Designing a minibinder against a WbqC-like protein

Target sequence: MTVSISQPTLFPWIGYFDMIKRSDVFVFLDNVKFKKQTWQMRNRLKSGSKIEDNEIWIRIPTKLPKTDTLIKDVIIDNSKDWMQGHLDIFQYNYGAKYQDIDFLKKDLYAKDWIKIADFNIEFITKCCRYLEINTPLIKASDMDVKGKKSHLVLDICKELGANNLIANKGSQNYLEKDHNIFDEKGISISYQNYQPLLYNQHGDKFIKNLSILDLLFSEFENSRRFI

Starting binder sequence: MSEIAVFSQFLILENPDDEDDFKELEITVYLDSKTGKYIVKGYFTEYKGDTKETETVEATVDNEEEAVEVVKSLKEQFKQ

Computed backbone of the complex, before any changes:
């Protein structure tokens, strides 16, 4: 039984979904400390402008959380009209056809959101359905698990009865230092290693590792062929 | 809305001793569809634990080439 584990991030890149697809269960790591400079609240799309790098960041503004606030507890700053900002970015950089990805309007932008993790999890869930990824998605905060870093990951694997773990590259440094605690429990570790496939991205040059939205707005129903 | 975001970038100066203390520059360039001019906004934020302070800089220019020069100037200011 293979498990994958990652934080719920904003409009994740293609490799995030490849990791979900390759596992029997995926766990949102929502019970760890929020870091203000991380991917939970921002990601990149391809810009239609010629200003520098042809990229534009999309973000959900948050109220400044206290130190040690968990990801699941971070509050969106709804004093900002961030939803309209997203729609303007989509329209300008991808054109009106972005609206053909209709779960964005129906399931995300037609609702009110308080917690950023709830938005991110809903997007990832609906995006998986759109991509025909059937892997069960569960939250670590709904599990009886404890610890930090490697020990938290191990506890999740044990609770699920996993013998294989797929982890993010970003976790490699601390997981490799603690590989023995996984070996002792018969748990093999592999790391996400998505190899980019070229898709019909607008513009003159292909920019890899953008948000999944760039793929969805480029290939629509054909997007699943690239995961 | 007459102002449409057409470019953005984040730069971060980390504090290796404390991940909750850092500086951020957010640059957003808007196209004002009514005037055809570009508005470059820079948000210089310093985070210190549970607090932050943001300073905003804004310039309006006539074209993308001038917007690029303002973006470069903001990045240079941030490195100081």

The target site includes a loop bearing Ile51, strands bearing Arg42, Trp57 and Arg59, and helical residues Ile89 and Tyr92. Nearby loops present Lys33, Lys35, Lys36, Gln37, Leu64 and Thr67. Nothing here is measured: all structures and effects on binding are computed. Each design mutates the incumbent, the best binder so far, and is compared with it.

1. What effect does Val6Ile/Phe7Lys/Lys52Val have on affinity for the target? Prediction: affinity decreases. On the binder's first strand, Ile6 keeps the target's Tyr92 but loses Ser47 and Ser49. Lys7 still lies against target Ile51, trading packing on Glu52 for backbone hydrogen bonds and a salt bridge to Asp53. Val52 retains target Leu64. The loss cannot be assigned to any single mutation.

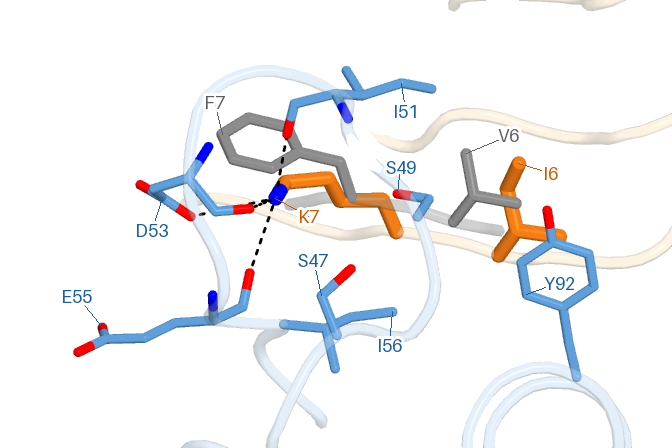
Phe7Lys and Val6Ile near target Ile51, Asp53 and Tyr92, with old side chains gray, new ones orange and target residues blue. Dashes in these pictures mark polar contacts in a single prediction; the discussion ignores those that don't recur across predictions.

2. Does the Asp50His variant retain less affinity than the incumbent? Prediction: yes, far less. In a binder loop, Asp50 packs against target Lys66 and hydrogen-bonds to both the backbone and side chain of Thr67. Histidine keeps only the packing, suggesting that the compact carboxylate is needed to anchor this loop.

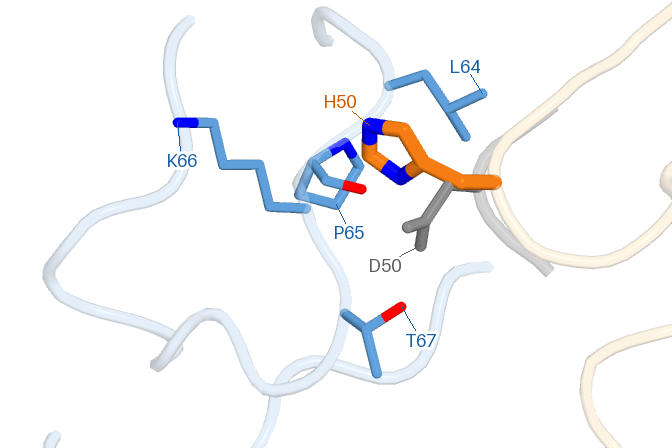
Asp50His beside target Lys66 and Thr67.

3. Is Glu24Tyr deleterious to binding? Prediction: yes, severely. The binder's second strand gives up a salt bridge with target Arg42, and the tyrosine meets Gln37 instead. Salt bridges from binder Glu19 to Lys35 and Asp20 to Lys36 also disappear. A neutral ring seems a poor replacement for an acid on this positively charged surface.

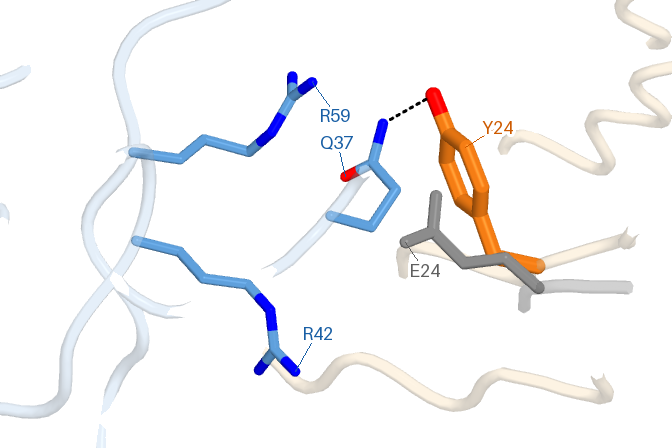
Glu24Tyr near target Gln37, Arg42 and Arg59.

4. How does Lys52Leu affect affinity? Prediction: affinity decreases. On the binder's fourth strand, lysine and leucine both pack against target Leu64, so the contacts do not explain the loss. Matching a hydrophobic partner with a more hydrophobic residue does not guarantee a gain.

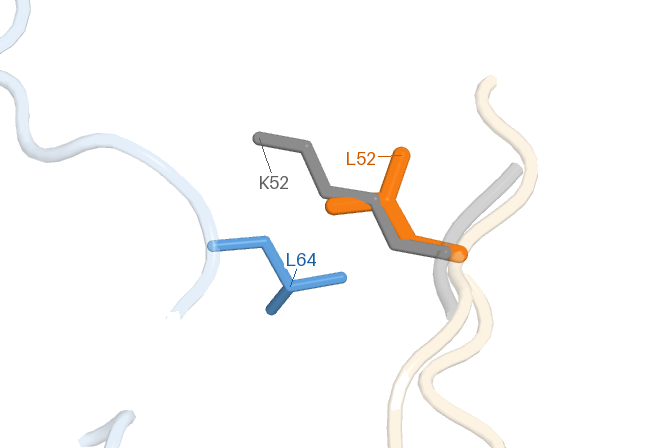
Lys52Leu beside target Leu64.

5. Does the Glu26Tyr variant hold less affinity than the incumbent? Prediction: yes, it holds less. Binder Glu26, on the second strand, forms a salt bridge with target Arg59. Tyrosine packs against that arginine, but this apparently cannot repay the lost charge pairing.

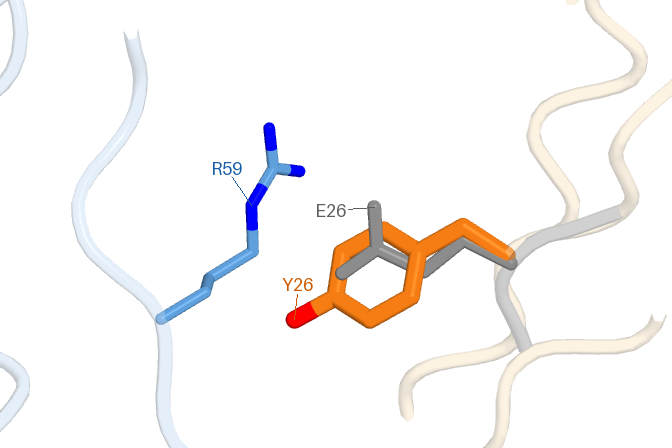
Glu26Tyr beside target Arg59.

6. Is Phe10Leu harmful to binding? Prediction: yes, it is deleterious. From the binder's first strand, Phe10 covers target Arg42, Trp57 and Arg59. Leucine keeps Arg42 and Trp57 but no longer reaches Arg59, so incomplete coverage of this patch is a plausible cause.

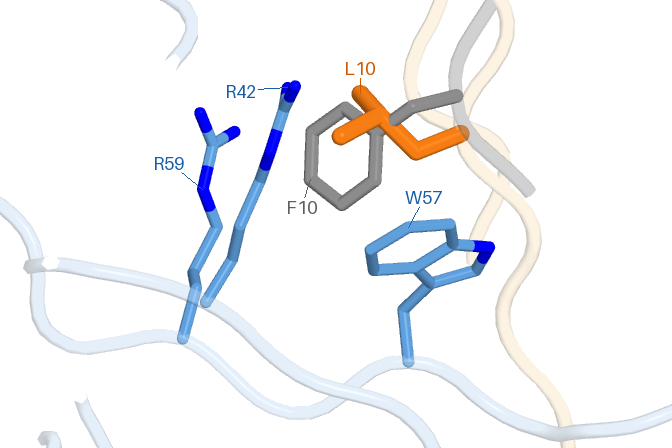
Phe10Leu against target Arg42, Trp57 and Arg59.

7. What does Asp20Gly do to affinity? Prediction: affinity falls sharply. In a binder loop, Asp20 forms salt bridges with target Lys33 and Lys36. Glycine makes no lasting contact, and neighboring Glu19 loses its bridges to Lys33 and Lys35 too. Removing the charge and loosening the backbone probably unsettles the whole acidic loop.

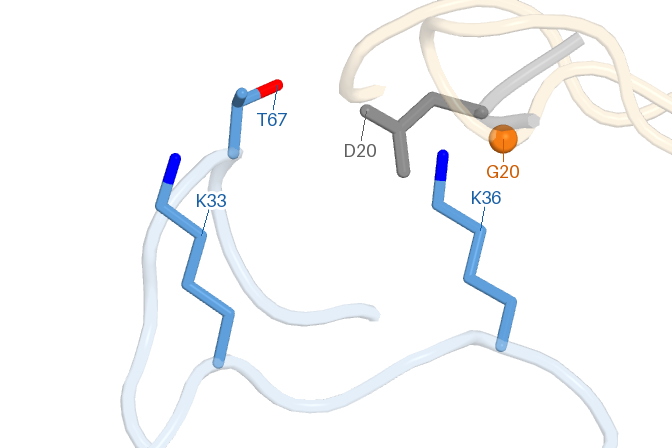
Asp20Gly near target Lys33, Lys36 and Thr67.

8. Does the Val6Ile/Phe7Tyr/Lys52Ala variant retain less affinity than the incumbent? Prediction: no, it retains about the same. Tyr7 preserves aromatic packing on target Ile51 and Glu52 and adds Ile56. Ile6 keeps Tyr92 and exchanges the target's Ser47 and Ser49 for Ile51 and Asn93, while Ala52 only grazes Leu64. Gains and losses may cancel, and the starting design remains the incumbent.

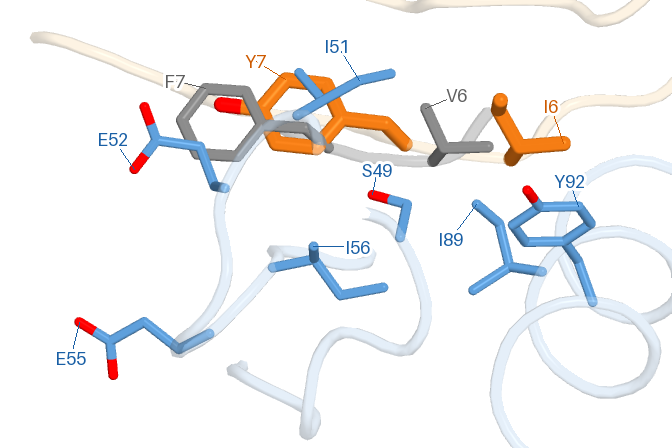
Phe7Tyr and Val6Ile near target Ile51, Glu52, Ile56 and Tyr92.

9. Is Gln9Ala deleterious to binding? Prediction: no, it is advantageous. Gln9, on the binder's first strand, merely brushes target Glu52, Asp53 and Trp57, and alanine brushes only Trp57. These contacts say little about the gain, though trimming an underused polar side chain may let the strand settle better. This design becomes the incumbent.

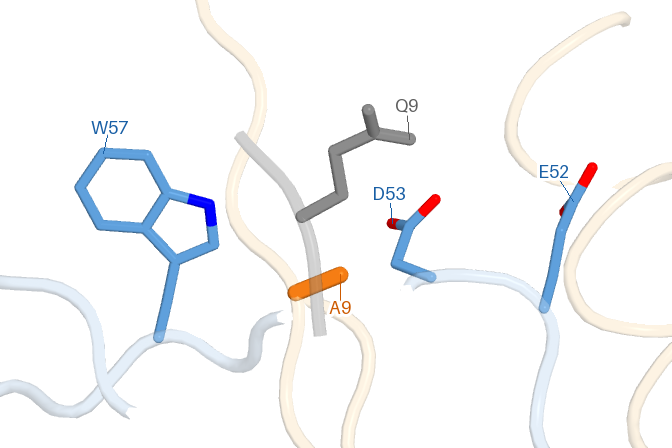
Gln9Ala near target Glu52, Asp53 and Trp57.

10. What effect does Ala5Phe/Phe10Gln/Lys52Leu have on affinity? Prediction: affinity decreases greatly. Phe5 packs on target Ile56, Ile89 and Tyr92 but lacks alanine's backbone hydrogen bond to Asp88. Gln10 hydrogen-bonds to Gln37 and Arg42 while losing Arg59, and Leu52 stays on Leu64. The backbone pairing of binder Ser8 with target Trp57 also goes. The first strand may be displaced, but no mutation is isolated as the cause.

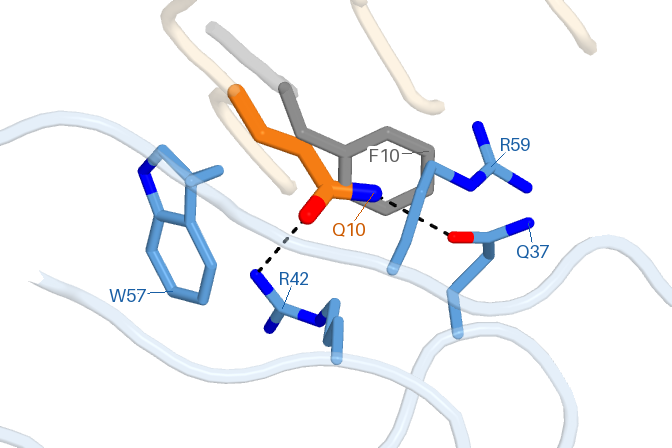
Phe10Gln near target Gln37, Arg42, Trp57 and Arg59.

11. Does the Ile12Thr variant keep less affinity than the incumbent? Prediction: no, about the same. On the binder's first strand, threonine preserves isoleucine's packing on target Gln37 and adds a hydrogen bond to Arg42. That bond may only offset the cost of removing water from polar groups. Ile12 stays.

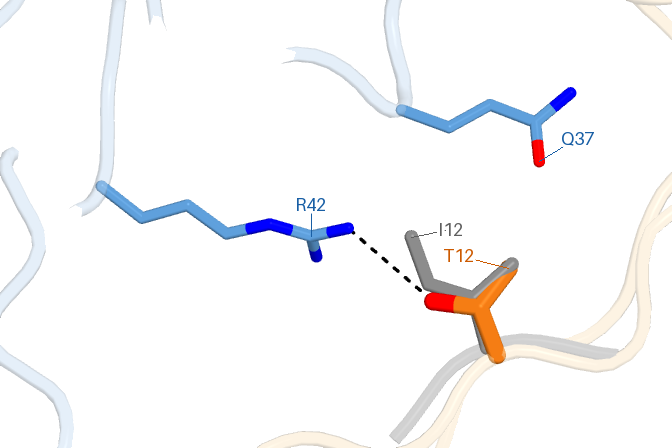
Ile12Thr near target Gln37 and Arg42.

12. Is Phe7Lys by itself detrimental to binding? Prediction: yes, strongly. In the incumbent, Phe7 packs on target Ile51 and Ile56. Lysine abandons both and hydrogen-bonds to the backbone of Glu52 and Asp53, while binder Ala5 and Val6 lose their bonds to Asp88 and Asn93. A flexible, charged chain seems ill suited to the two isoleucines.

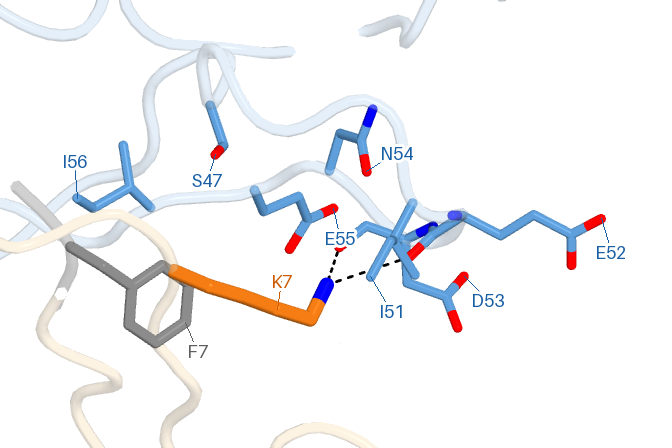
Phe7Lys near target Ile51, Glu52, Asp53 and Ile56.

13. How does Glu3Lys/Gly49Pro/Lys52Tyr affect affinity? Prediction: affinity drops steeply. Binder position 3 loses a faint contact with target Asp88, loop position 49 grazes Thr67 instead of Lys36, and Tyr52 keeps Leu64. These changes look small, but the first strand also loses its backbone hydrogen bonds to Asp88 and Asn93. Which mutation is responsible is unresolved.

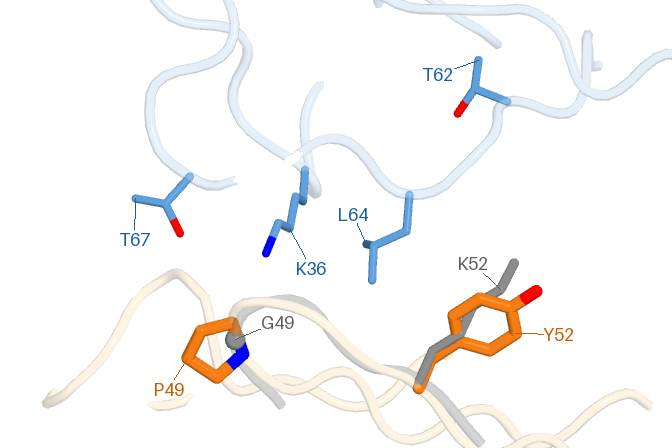
Lys52Tyr and Gly49Pro near target Lys36, Leu64 and Thr67.

14. Does the Glu26Arg/Tyr47Asp/Lys52Thr variant retain less affinity than the incumbent? Prediction: yes, much less. No reliable bound arrangement emerges, so the new contacts are unknown. Arg26 could repel target Arg59, the former partner of Glu26. Replacing third-strand Tyr47 along with Lys52 also alters both binder side chains that rest on target Leu64. Either change could contribute.

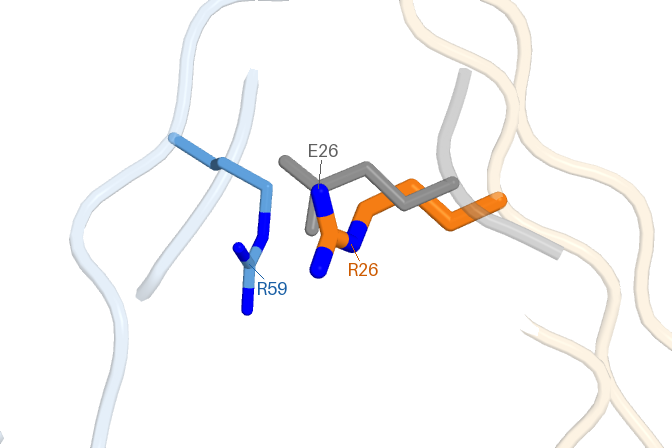
Glu26Arg with target Arg59.

15. Is Phe7Leu deleterious to binding? Prediction: yes, it weakens binding. Where the binder's phenylalanine packs on target Ile51 and Ile56, leucine only skims Ser47, Ser49 and Ile56. Binder Val29 loses Ile51 as well. Hydrophobicity alone seems insufficient here, and the ring's size and shape probably matter.

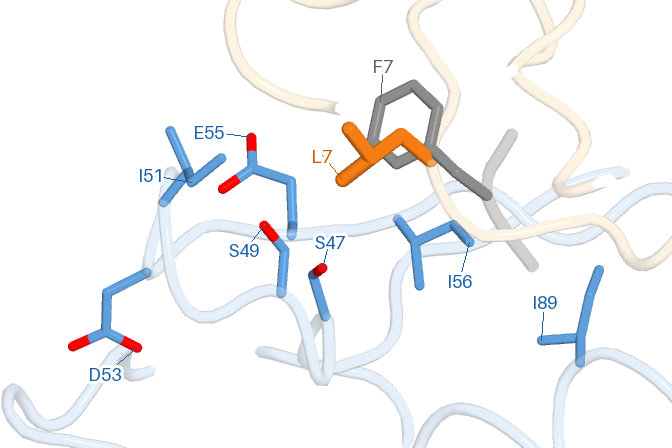
Phe7Leu near target Ser47, Ser49, Ile51 and Ile56.

16. What effect does Ser8Arg/Phe10Ile/Tyr38Phe have on affinity? Prediction: affinity increases. Arg8 keeps the backbone pairing with target Trp57 and adds packing on Trp57 and Ile89, as its long side chain allows. Ile10, unlike leucine, maintains contact with Arg42, Trp57 and Arg59. Third-strand position 38 loses a marginal contact with target Tyr92. The added packing may explain the gain, but the credit belongs to the set, which is carried forward into the new incumbent.

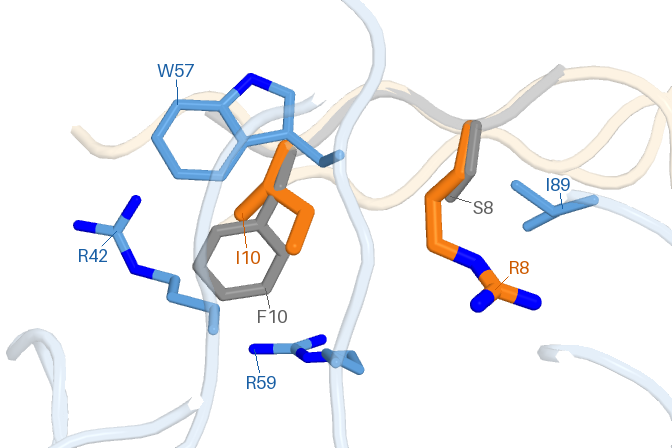
Phe10Ile and Ser8Arg against target Arg42, Trp57, Arg59 and Ile89.

17. Does the Val68Gly variant retain less affinity than the incumbent? Prediction: no, it holds more. In the binder's helix, Val68 packs on target Ile51, which glycine hardly reaches, and binder Val71 loses that contact too. However, binder Glu64 gains packing on Ser49 and Tyr92, and Glu65 on Lys50. Glycine usually destabilizes helices, but removing bulk here may let the helix sit differently against the target loop. This design becomes the incumbent.

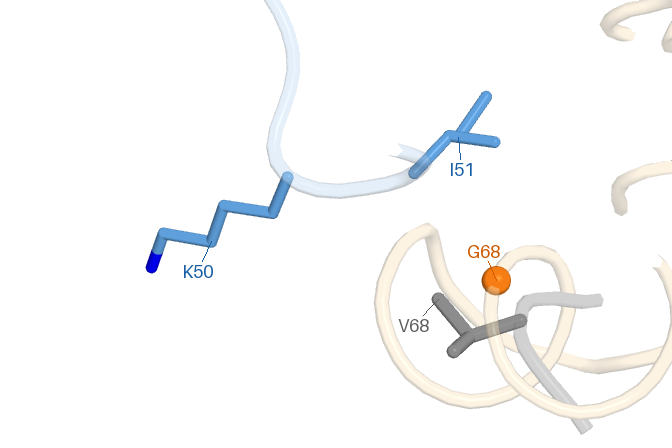
Val68Gly near target Lys50 and Ile51.

The best design overall carries Ser8Arg/Gln9Ala/Phe10Ile/Tyr38Phe/Val68Gly. It is predicted to bind far better than the starting design, with a confidently modelled interface.

Final binder sequence: MSEIAVFRAILILENPDDEDDFKELEITVYLDSKTGKFIVKGYFTEYKGDTKETETVEATVDNEEEAGEVVKSLKEQFKQ

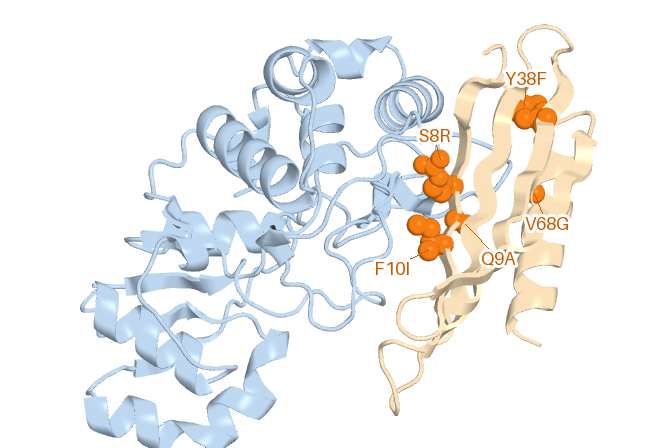
The final complex, with the target pale blue, the binder pale orange and side chains that differ from the start as orange spheres.

The predictions favor a first strand held by backbone hydrogen bonds from binder positions 5, 6 and 8 to target Asp88, Ile89, Asn93 and Trp57. They favor an aromatic ring at position 7 for target Ile51 and Ile56, a small residue at 9, and a hydrophobic residue at 10 that spans Arg42, Trp57 and Arg59. Ile10 does this in company with Arg8, which packs on Trp57 and Ile89. Position 12 accepts isoleucine or threonine.

Around that strand, the predictions favor acids. In the final design, binder Glu19 and Asp20 meet target Lys33, Lys35 and Lys36, Glu24 and Glu26 both pair with Arg59, and Asp50 hydrogen-bonds to Thr67. Binder Tyr47 and Lys52 rest on target Leu64, while glycine at 68 accompanies added helix contacts around target Ser49, Lys50 and Tyr92. The predictions argue against neutralizing binder positions 20, 24, 26 or 50, placing lysine or leucine at 7, or introducing leucine alone at 10 or 52.